An isoleucine on a helix near the C-terminus lies at the heart of this site on ribosomal RNA large subunit methyltransferase H from Seleniivibrio. Other nonpolar side chains surround it, and a neighbouring helix adds polar and charged groups. The binder is an antibody Fv. All structures and outcomes here are computed rather than measured, so read every effect on binding as a prediction.

Target sequence: MLIKIVMASKIKEPEIKALVDRYIKMSNGFMPVSVEVDKNRQGAQQKGLLVGMDPKGTKFTSESFAAWLNKRVETYGDITFYIGEAEGLPADVRASAKEFISLSEMTMAHRVSLLVLAEQVYRALTIINGHPYHK

Starting design: VH: EVQLVESGGDLVKPGGSLKLSCAASGFYFSVLSMSWVRQTPDKRLEWVATIDSDGSDTYYPDSVKGRFTISRDNAKNTLYLQMSSLKSEDSAMYYCARLGPLNRANFDYWGQGTLVTVSA VL: DIVMTQSPSSLTVTAGEKVTMSCTSSQSLYDSKKKRDVLTWYQQKPGQPPKVLIYWASTRESGVPDRFTGSGSGTDFTLTISSVQAEDLAVYYCQNLIKGRATFGGGTKLELK

Predicted complex (target, then binder):
Amino acid sequence: MLIKIVMASKIKEPEIKALVDRYIKMSNGFMPVSVEVDKNRQGAQQKGLLVGMDPKGTKFTSESFAAWLNKRVETYGDITFYIGEAEGLPADVRASAKEFISLSEMTMAHRVSLLVLAEQVYRALTIINGHPYHK
Amino acid sequence: EVQLVESGGDLVKPGGSLKLSCAASGFYFSVLSMSWVRQTPDKRLEWVATIDSDGSDTYYPDSVKGRFTISRDNAKNTLYLQMSSLKSEDSAMYYCARLGPLNRANFDYWGQGTLVTVSA
Amino acid sequence: DIVMTQSPSSLTVTAGEKVTMSCTSSQSLYDSKKKRDVLTWYQQKPGQPPKVLIYWASTRESGVPDRFTGSGSGTDFTLTISSVQAEDLAVYYCQNLIKGRATFGGGTKLELK
């Protein structure tokens, strides 16, 4: 069982990378979570559930995202969240993804989307496991 | 702390109906699947029904399918079991049980149970 | 669906002895997506609901003494108590749960002489 966050390109901002790494480390206290870059453009070939990050995707509260995440981990074992670039998701990823979810209707830079998603995955895992964090 | 409190168990005649309730607290009820599990007088455990977190999927064994309906009200943190066409073999202690998170595939918390007796 | 068979139905042992009980399923409990055998052992003491001892066939629940060991894979599983204590007197159940559907074994009752 693995939650993977895949980026089309690398983050250059060390402050954002440090915060993302912190949330990933804390999430690994509940289950394996990782971030990687789709260097070879093979993101459409991910194992388990492929989820595209898209402003027009399904929207959540924190608790409904936790419920959604727990159910998909149960069903698929592995989940990949794919964050595209300024042009959006690569065409092959968009064609292959089974679900699309939204962090905001507003367009965000991919580095900000990564930070928000990493924090929301951690928050969801704390809700699922009853760990104090979400209020 | 996680608490599950069942109620509604009673003595009923064969063919009768009964609705069980389970009040949940100490966790985010809306994010986890829930089940009913019964223990018959001979101490055998039998799973009765499962409902997923939003109520969209339900599962039943053949022994109760068509007679029992599991439901949940996430706004009230309450799980229900509607039982109809009750038979003597339905007599048991009925437990409310929480499915463990992240595919533990078990029941990590149980209530105290509520007793159902079906007798003429 | 899956049939779970436990043996023996009861055991009487002396304190400090090693105890082994078995659970057999009619189908493999290995889930290839999750890379786990989906098998749980419960302990039920009189007047109490069951409590999880071991999940995923061999992973000990928090707070469970290390004298309890789960082993096996596929269709054949074993619960071992390396040195039985008085507080271990209970009925032990195995259980699988696949896609919201659960099946329990008939139980093994452990008694102390």
């Amino acid at each position: 069982m693995l939650i993977k966050i895949v980026m089309a390109s690398k983050i250059k901002e060390p402050e954002i990378k440090a915060l993302v790494d912190r949330y990933i480390k804390m999430s690994n206290g509940f289950m394996p979570v990782s971030v990687e870059v789709d260097k070879n453009r093979q993101g459409a070939q991910q194992k388990g559930l492929l989820v595209g990050m898209d402003p027009k995707g399904t929207k959540f509260t924190s608790e409904s995202f936790a419920a959604w995440l727990n159910k998909r981990v149960e069903t698929y074992g592995d989940i990949t969240f794919y964050i595209g670039e300024a042009e959006g998701l690569p065409a092959d990823v968009r064609a292959s993804a089974k679900e699309f979810i939204s962090l905001s209707e507003m367009t965000m830079a991919h580095r900000v989307s990564l930070l928000v998603l990493a924090e929301q995955v951690y928050r969801a895992l704390t809700i699922i496991n009853g760990h104090p964090y979400h209020k | 702390e996680v608490q599950l409190v069942e109620s509604g168990g009673d003595l009923v005649k064969p063919g009768g109906s009964l609705k069980l309730s389970c009040a949940a607290s100490g966790f985010y009820f809306s994010v986890l699947s829930m089940s009913w599990v019964r223990q018959t007088p001979d101490k055998r455990l039998e799973w009765v029904a499962t409902i997923d977190s939003d109520g969209s999927d339900t599962y039943y064994p053949d022994s109760v399918k068509g007679r029992f309906t599991i439901s949940r009200d996430n706004a009230k943190n309450t799980l229900y079991l509607q039982m109809s066409s009750l038979k003597s073999e339905d007599s048991a202690m009925y437990y409310c049980a929480r499915l463990g998170p992240l595919n533990r595939a078990n029941f990590d918390y149980w209530g105290q149970g509520t007793l159902v007796t079906v007798s003429a | 669906d899956i049939v779970m068979t436990q043996s023996p139905s009861s055991l009487t042992v002396t304190a400090g002895e090693k105890v082994t009980m078995s659970c057999t399923s009619s189908q493999s409990l290995y889930d290839s997506k999750k890379k786990r055998d989906v098998l749980t052992w419960y302990q039920q003491k009189p007047g109490q609901p069951p409590k999880v001892l071991i999940y995923w066939a061999s992973t000990r629940e928090s707070g469970v003494p290390d004298r309890f060991t789960g082993s096996g894979s596929g269709t054949d599983f074993t619960l071992t108590i390396s040195s039985v204590q008085a507080e271990d007197l209970a009925v032990y159940y195995c259980q699988n749960l696949i896609k919201g559907r659960a099946t329990f074994g008939g139980g093994t009752k452990l008694e102390l002489k």

The prefixes H: and L: mark the antibody's heavy and light chains, and residues without a prefix belong to the target. Numbering runs sequentially along each chain.

At the start, H:Val31, H:Pro101 and H:Leu102 gather around that isoleucine, Ile128. H:Tyr28 lies against Glu63, Ile127 and His134, while H:Asp52 and H:Asp57 form salt bridges with Lys71. In the light chain, L:Lys34 hydrogen-bonds to the backbone of Glu74, and L:Trp56 rests on Met1.

What happens on mutating H: leucine 102 to isoleucine, in CDR-H3? The modelled interface deteriorates sharply. Leucine reaches a hydrophobic patch made of Met31, Val73, Leu125 and Ile128, and its backbone hydrogen-bonds to Asn70. Isoleucine lies against Asn70, Val73 and Glu74 instead, without that bond, and H:Asn103 loses touch with Glu74. The two side chains are isomers, but isoleucine branches closer to the backbone, which probably keeps it from settling into the patch.

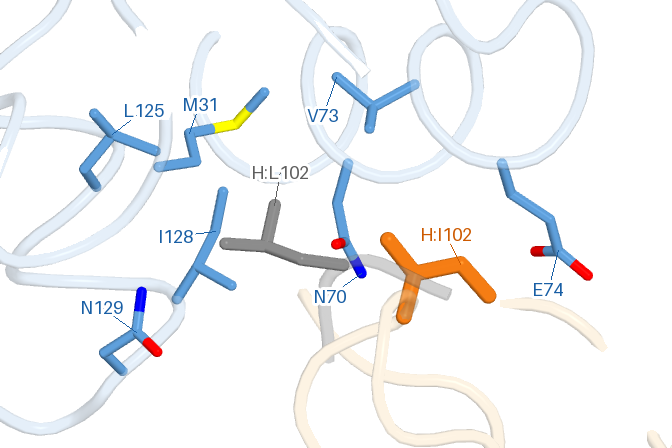
H: leucine 102 to isoleucine, with the old side chain in gray, the new one in orange, and target residues including Met31, Val73, Leu125 and Ile128 in blue. Only one of the repeated predictions is pictured each time, with dashes for its possible hydrogen bonds; the discussion ignores those that don't recur across predictions.

How does the adjacent mutation, H: proline 101 to leucine, fare? It is predicted to be strongly deleterious, so the starting design stays. Leucine keeps proline's contact with Ile128 and adds Asn129, so the contacts do not explain the result. One possibility is that the proline ring holds CDR-H3 in a useful shape.

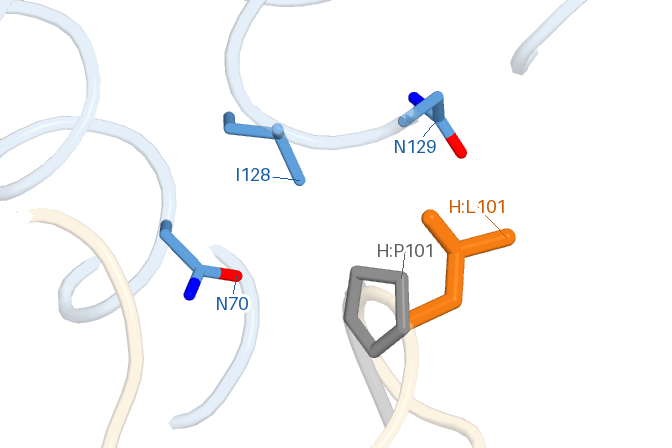
H: proline 101 to leucine, beside Asn70, Ile128 and Asn129.

What if H: leucine 32 to phenylalanine, in CDR-H1, comes with H: leucine 99 to isoleucine, in CDR-H3? The modelled interface improves, and this variant becomes the best design so far. H:Leu32 only grazes Asn70 and Ile128, whereas the larger aromatic ring packs against Ile128. The backbone of H:Val31 also gains a hydrogen bond to Asn70, and H:Asn103 reaches Met1. Neither residue at H:99 makes a lasting target contact. The phenylalanine is thus the likelier contributor, but the two mutations cannot be separated, and both are carried forward.

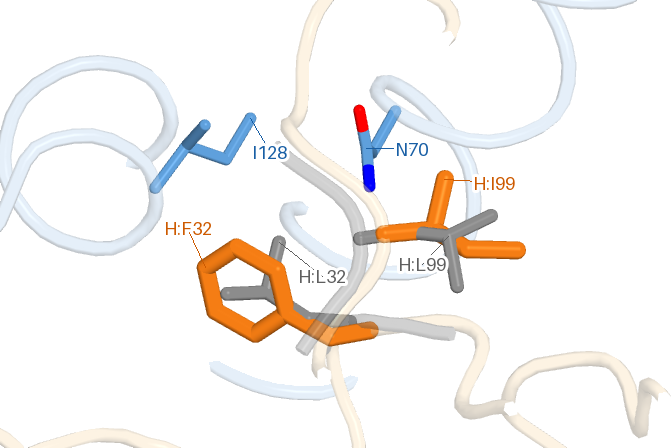
H: leucine 32 to phenylalanine and H: leucine 99 to isoleucine, with Asn70 and Ile128.

What comes of pairing H: proline 101 to isoleucine with L: lysine 34 to phenylalanine, in CDR-L1? The variant scores far below the best design so far. Isoleucine, like leucine before it, touches Ile128 and Asn129. Phenylalanine spreads over Met1, Val73, Glu74 and Gly77 but gives up lysine's hydrogen bond to the Glu74 backbone, and the bond from H:Val31 to Asn70 also disappears. Either mutation could be responsible, though a second setback without the proline suggests that its ring matters.

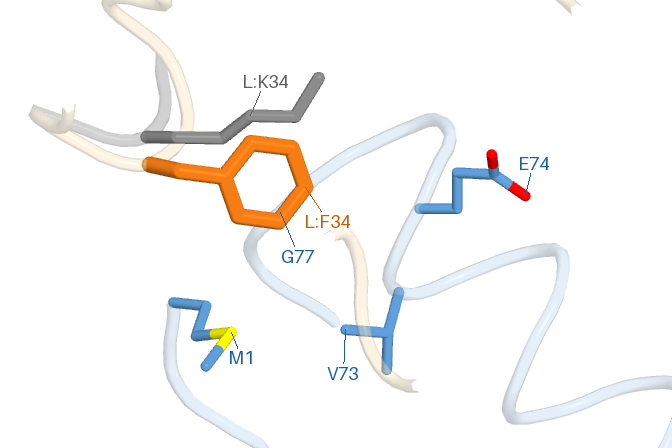
L: lysine 34 to phenylalanine, near Met1, Val73, Glu74 and Gly77.

Where does H: asparagine 103 to methionine, in CDR-H3, lead? It is predicted to be neutral and is not kept. Asparagine touches Met1 and Glu74, and methionine adds Val73 to these. Extra nonpolar contact here seems to bring no net gain.

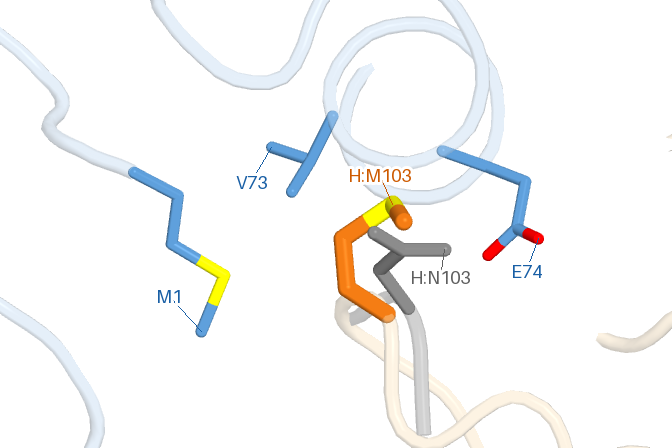
H: asparagine 103 to methionine, with Met1, Val73 and Glu74.

How does CDR-H1 respond to H: valine 31 to tryptophan together with H: phenylalanine 32 to methionine? The pair is predicted to be very harmful. Beforehand, valine sits against Ala66 and Ala67, and phenylalanine against Ile128. The variant cannot be placed reliably on the target, so its contacts are unknown. Tryptophan may be too bulky so close to the helix, but the loss of the phenylalanine could matter too.

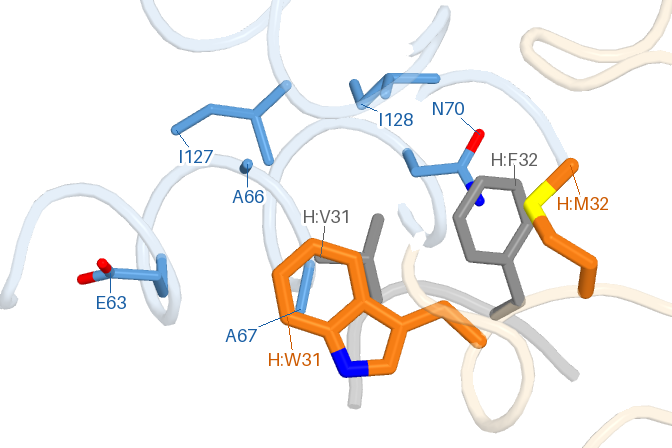
H: valine 31 to tryptophan and H: phenylalanine 32 to methionine, with Ala66, Ala67, Asn70 and Ile128.

And what of H: tyrosine 28 to lysine with H: valine 31 to phenylalanine, in the same loop? This variant scores far below the best design so far. Its pose is too uncertain to show what becomes of the contacts that tyrosine makes with Glu63, Ile127 and His134. Removing that ring and crowding the alanines beside H:31 are both plausible causes.

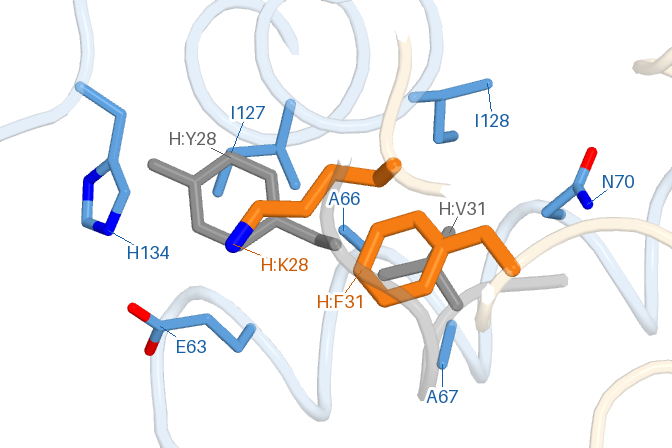
H: tyrosine 28 to lysine and H: valine 31 to phenylalanine, with Glu63, Ala66, Ala67, Ile127 and His134.

What follows from mutating H: asparagine 103 to glycine? This is predicted to be beneficial, and the glycine joins the best design so far. It only brushes Met1, Val73 and Glu74, but elsewhere L:Lys33 now lies against Tyr76 and L:Lys35 forms a salt bridge with Asp78. With no side chain and a more permissive backbone, glycine may let the neighbouring loops settle more comfortably. That would fit with methionine's added contact bringing nothing.

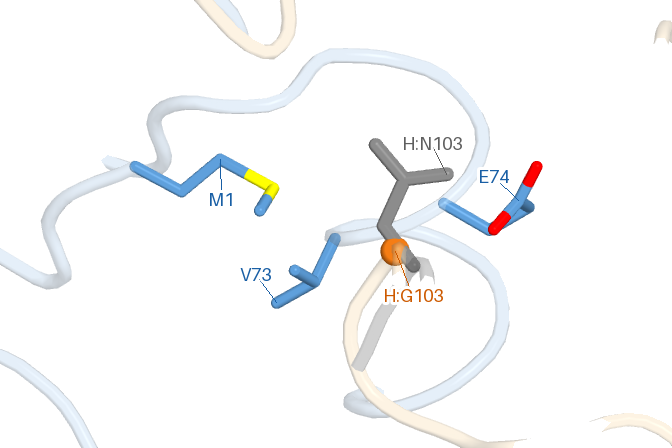
H: asparagine 103 to glycine, with Met1, Val73 and Glu74.

What is the effect of H: leucine 102 to serine alongside L: lysine 33 to aspartate, in CDR-L1? The modelled interface deteriorates. Serine keeps the backbone hydrogen bond to Asn70 but leaves the hydrophobic patch uncovered. Aspartate loses lysine's packing against Tyr76 and only skims the stretch from Thr75 to Asp78. The earlier isoleucine variant points to the missing leucine as a cause, although the aspartate may contribute.

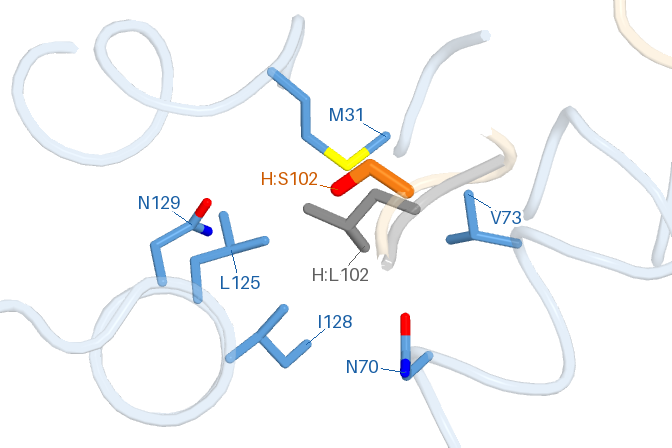
H: leucine 102 to serine, with Met31, Asn70, Val73, Leu125 and Ile128.

How do L: lysine 35 to aspartate and L: valine 38 to leucine, both in CDR-L1, fare together? They are predicted to be harmless but no help, and neither is kept. The salt bridge to Asp78 goes, as does one between L:Lys34 and Glu74, while L:Arg36 picks up Met1. Neither residue at L:38 holds a contact with the target. The lost bridges may be worth little, as is common for charge pairs exposed to water, or the new contact may offset them.

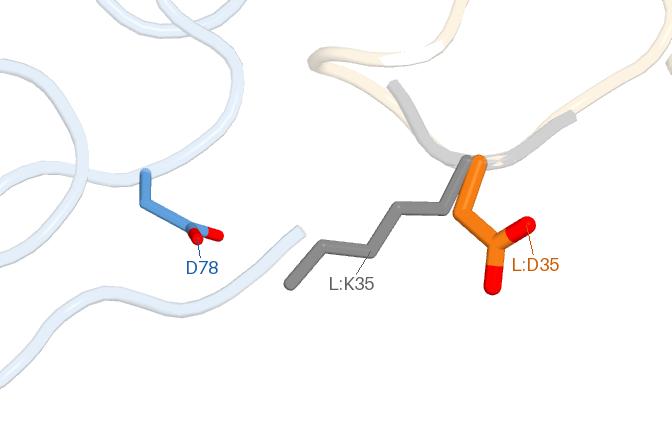
L: lysine 35 to aspartate, with Asp78.

What about H: tyrosine 28 to arginine combined with H: phenylalanine 32 to aspartate? The combination is predicted to be highly deleterious. Arginine still touches Glu63 and Ile127 and gains a salt bridge with Glu63, but it loses His134. Aspartate leaves Ile128 and scarcely reaches Asn70, while H:Val31 shifts from Ala67 to Ile128. A new charge pair apparently cannot make up for losing both aromatic rings and putting a carboxylate near a nonpolar surface.

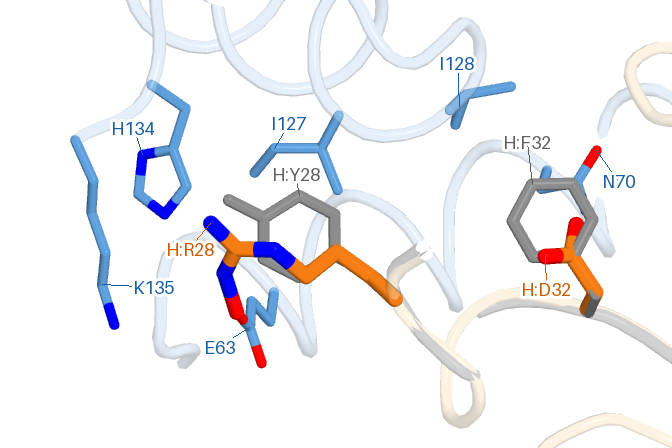
H: tyrosine 28 to arginine and H: phenylalanine 32 to aspartate, with Glu63, Asn70, Ile127, Ile128 and His134.

What does L: lysine 33 to glutamine do? The variant scores about level with the best design so far, which stays as it is. Glutamine rests against Tyr76 as lysine does, suggesting that this contact needs a fairly long side chain more than a positive charge.

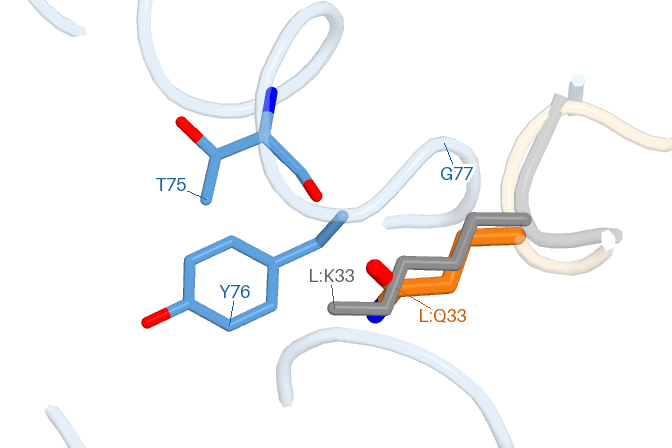
L: lysine 33 to glutamine, beside Thr75, Tyr76 and Gly77.

How does the design take H: valine 31 to leucine? The mutation is predicted to be harmful. Leucine keeps Ala66 and Ala67 and reaches Ile128, but the backbone hydrogen bond to Asn70 is lost. H:Phe32 also parts from Ile128, H:Tyr28 from His134, and H:Asp57 from Lys71. New hydrogen bonds from the H:Gly103 backbone to Glu74 and from H:Arg104 to Asn129 do not compensate. The longer side chain probably displaces its neighbours, a reading that also fits the tryptophan and phenylalanine variants at this position.

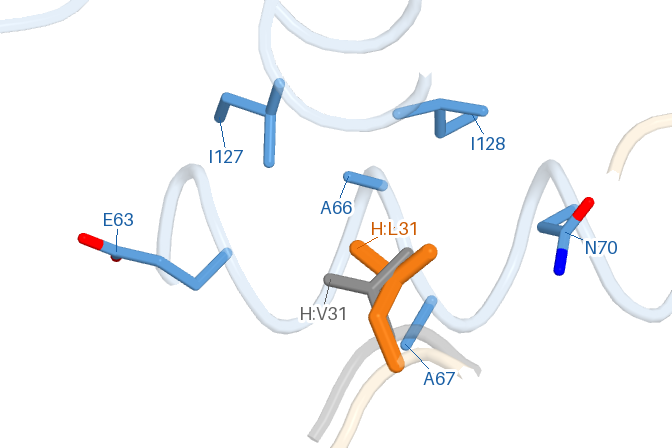
H: valine 31 to leucine, with Ala66, Ala67, Asn70 and Ile128.

What results from L: lysine 34 to histidine? It is predicted to be neutral, and lysine stays. Histidine keeps the contacts with Met1 and Glu74, including the hydrogen bond to the Glu74 backbone. It gives up the salt bridge but adds contact with Gly77 and a hydrogen bond to the Val73 backbone. Donating a hydrogen bond, which the phenylalanine side chain cannot do, may count for more here than charge.

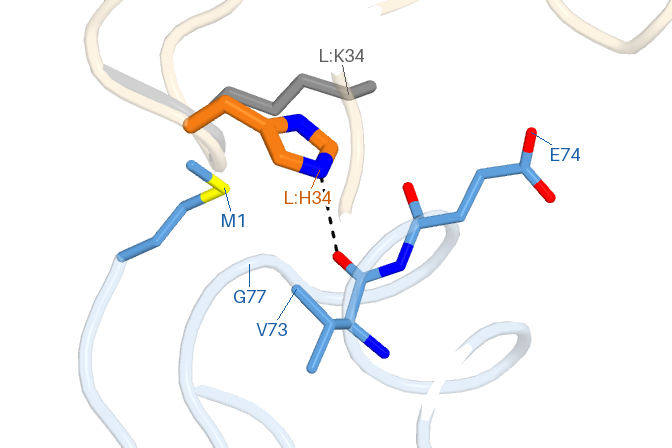
L: lysine 34 to histidine, with Met1, Val73, Glu74 and Gly77.

The best design overall carries H: leucine 32 to phenylalanine, H: leucine 99 to isoleucine and H: asparagine 103 to glycine. It scores far above the starting design, and its interface is predicted with confidence.

Final design: VH: EVQLVESGGDLVKPGGSLKLSCAASGFYFSVFSMSWVRQTPDKRLEWVATIDSDGSDTYYPDSVKGRFTISRDNAKNTLYLQMSSLKSEDSAMYYCARIGPLGRANFDYWGQGTLVTVSA VL: DIVMTQSPSSLTVTAGEKVTMSCTSSQSLYDSKKKRDVLTWYQQKPGQPPKVLIYWASTRESGVPDRFTGSGSGTDFTLTISSVQAEDLAVYYCQNLIKGRATFGGGTKLELK

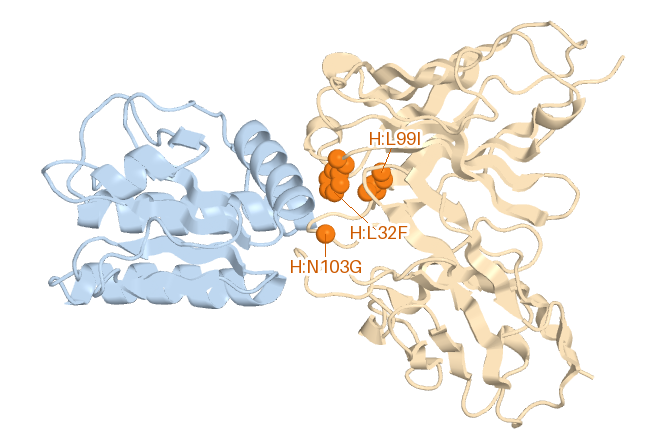
The whole final complex, with the target in pale blue, the binder in pale orange, and the side chains that differ from the start as orange spheres.

Against this target, the predictions favor closely fitted nonpolar side chains around Ile128. That means leucine at H:102 to reach Met31, Val73 and Leu125 as well, proline at H:101, and phenylalanine at H:32, whose predicted benefit is seen only together with H:Ile99. They favor a compact valine at H:31 against Ala66 and Ala67, and glycine at H:103. The best models also keep H:Tyr28 against Ile127 and His134, the backbone hydrogen bonds to Asn70, and the aspartates facing Lys71, although no variant tests these in isolation.

CDR-L1 appears more tolerant, accepting a long polar side chain at L:33 and a hydrogen-bond donor at L:34 with little dependence on charge. The predictions argue against extra bulk at H:31, replacing H:Pro101, reshaping or shrinking H:Leu102, and trading the CDR-H1 aromatic rings for charged groups, even where such a mutation adds a contact.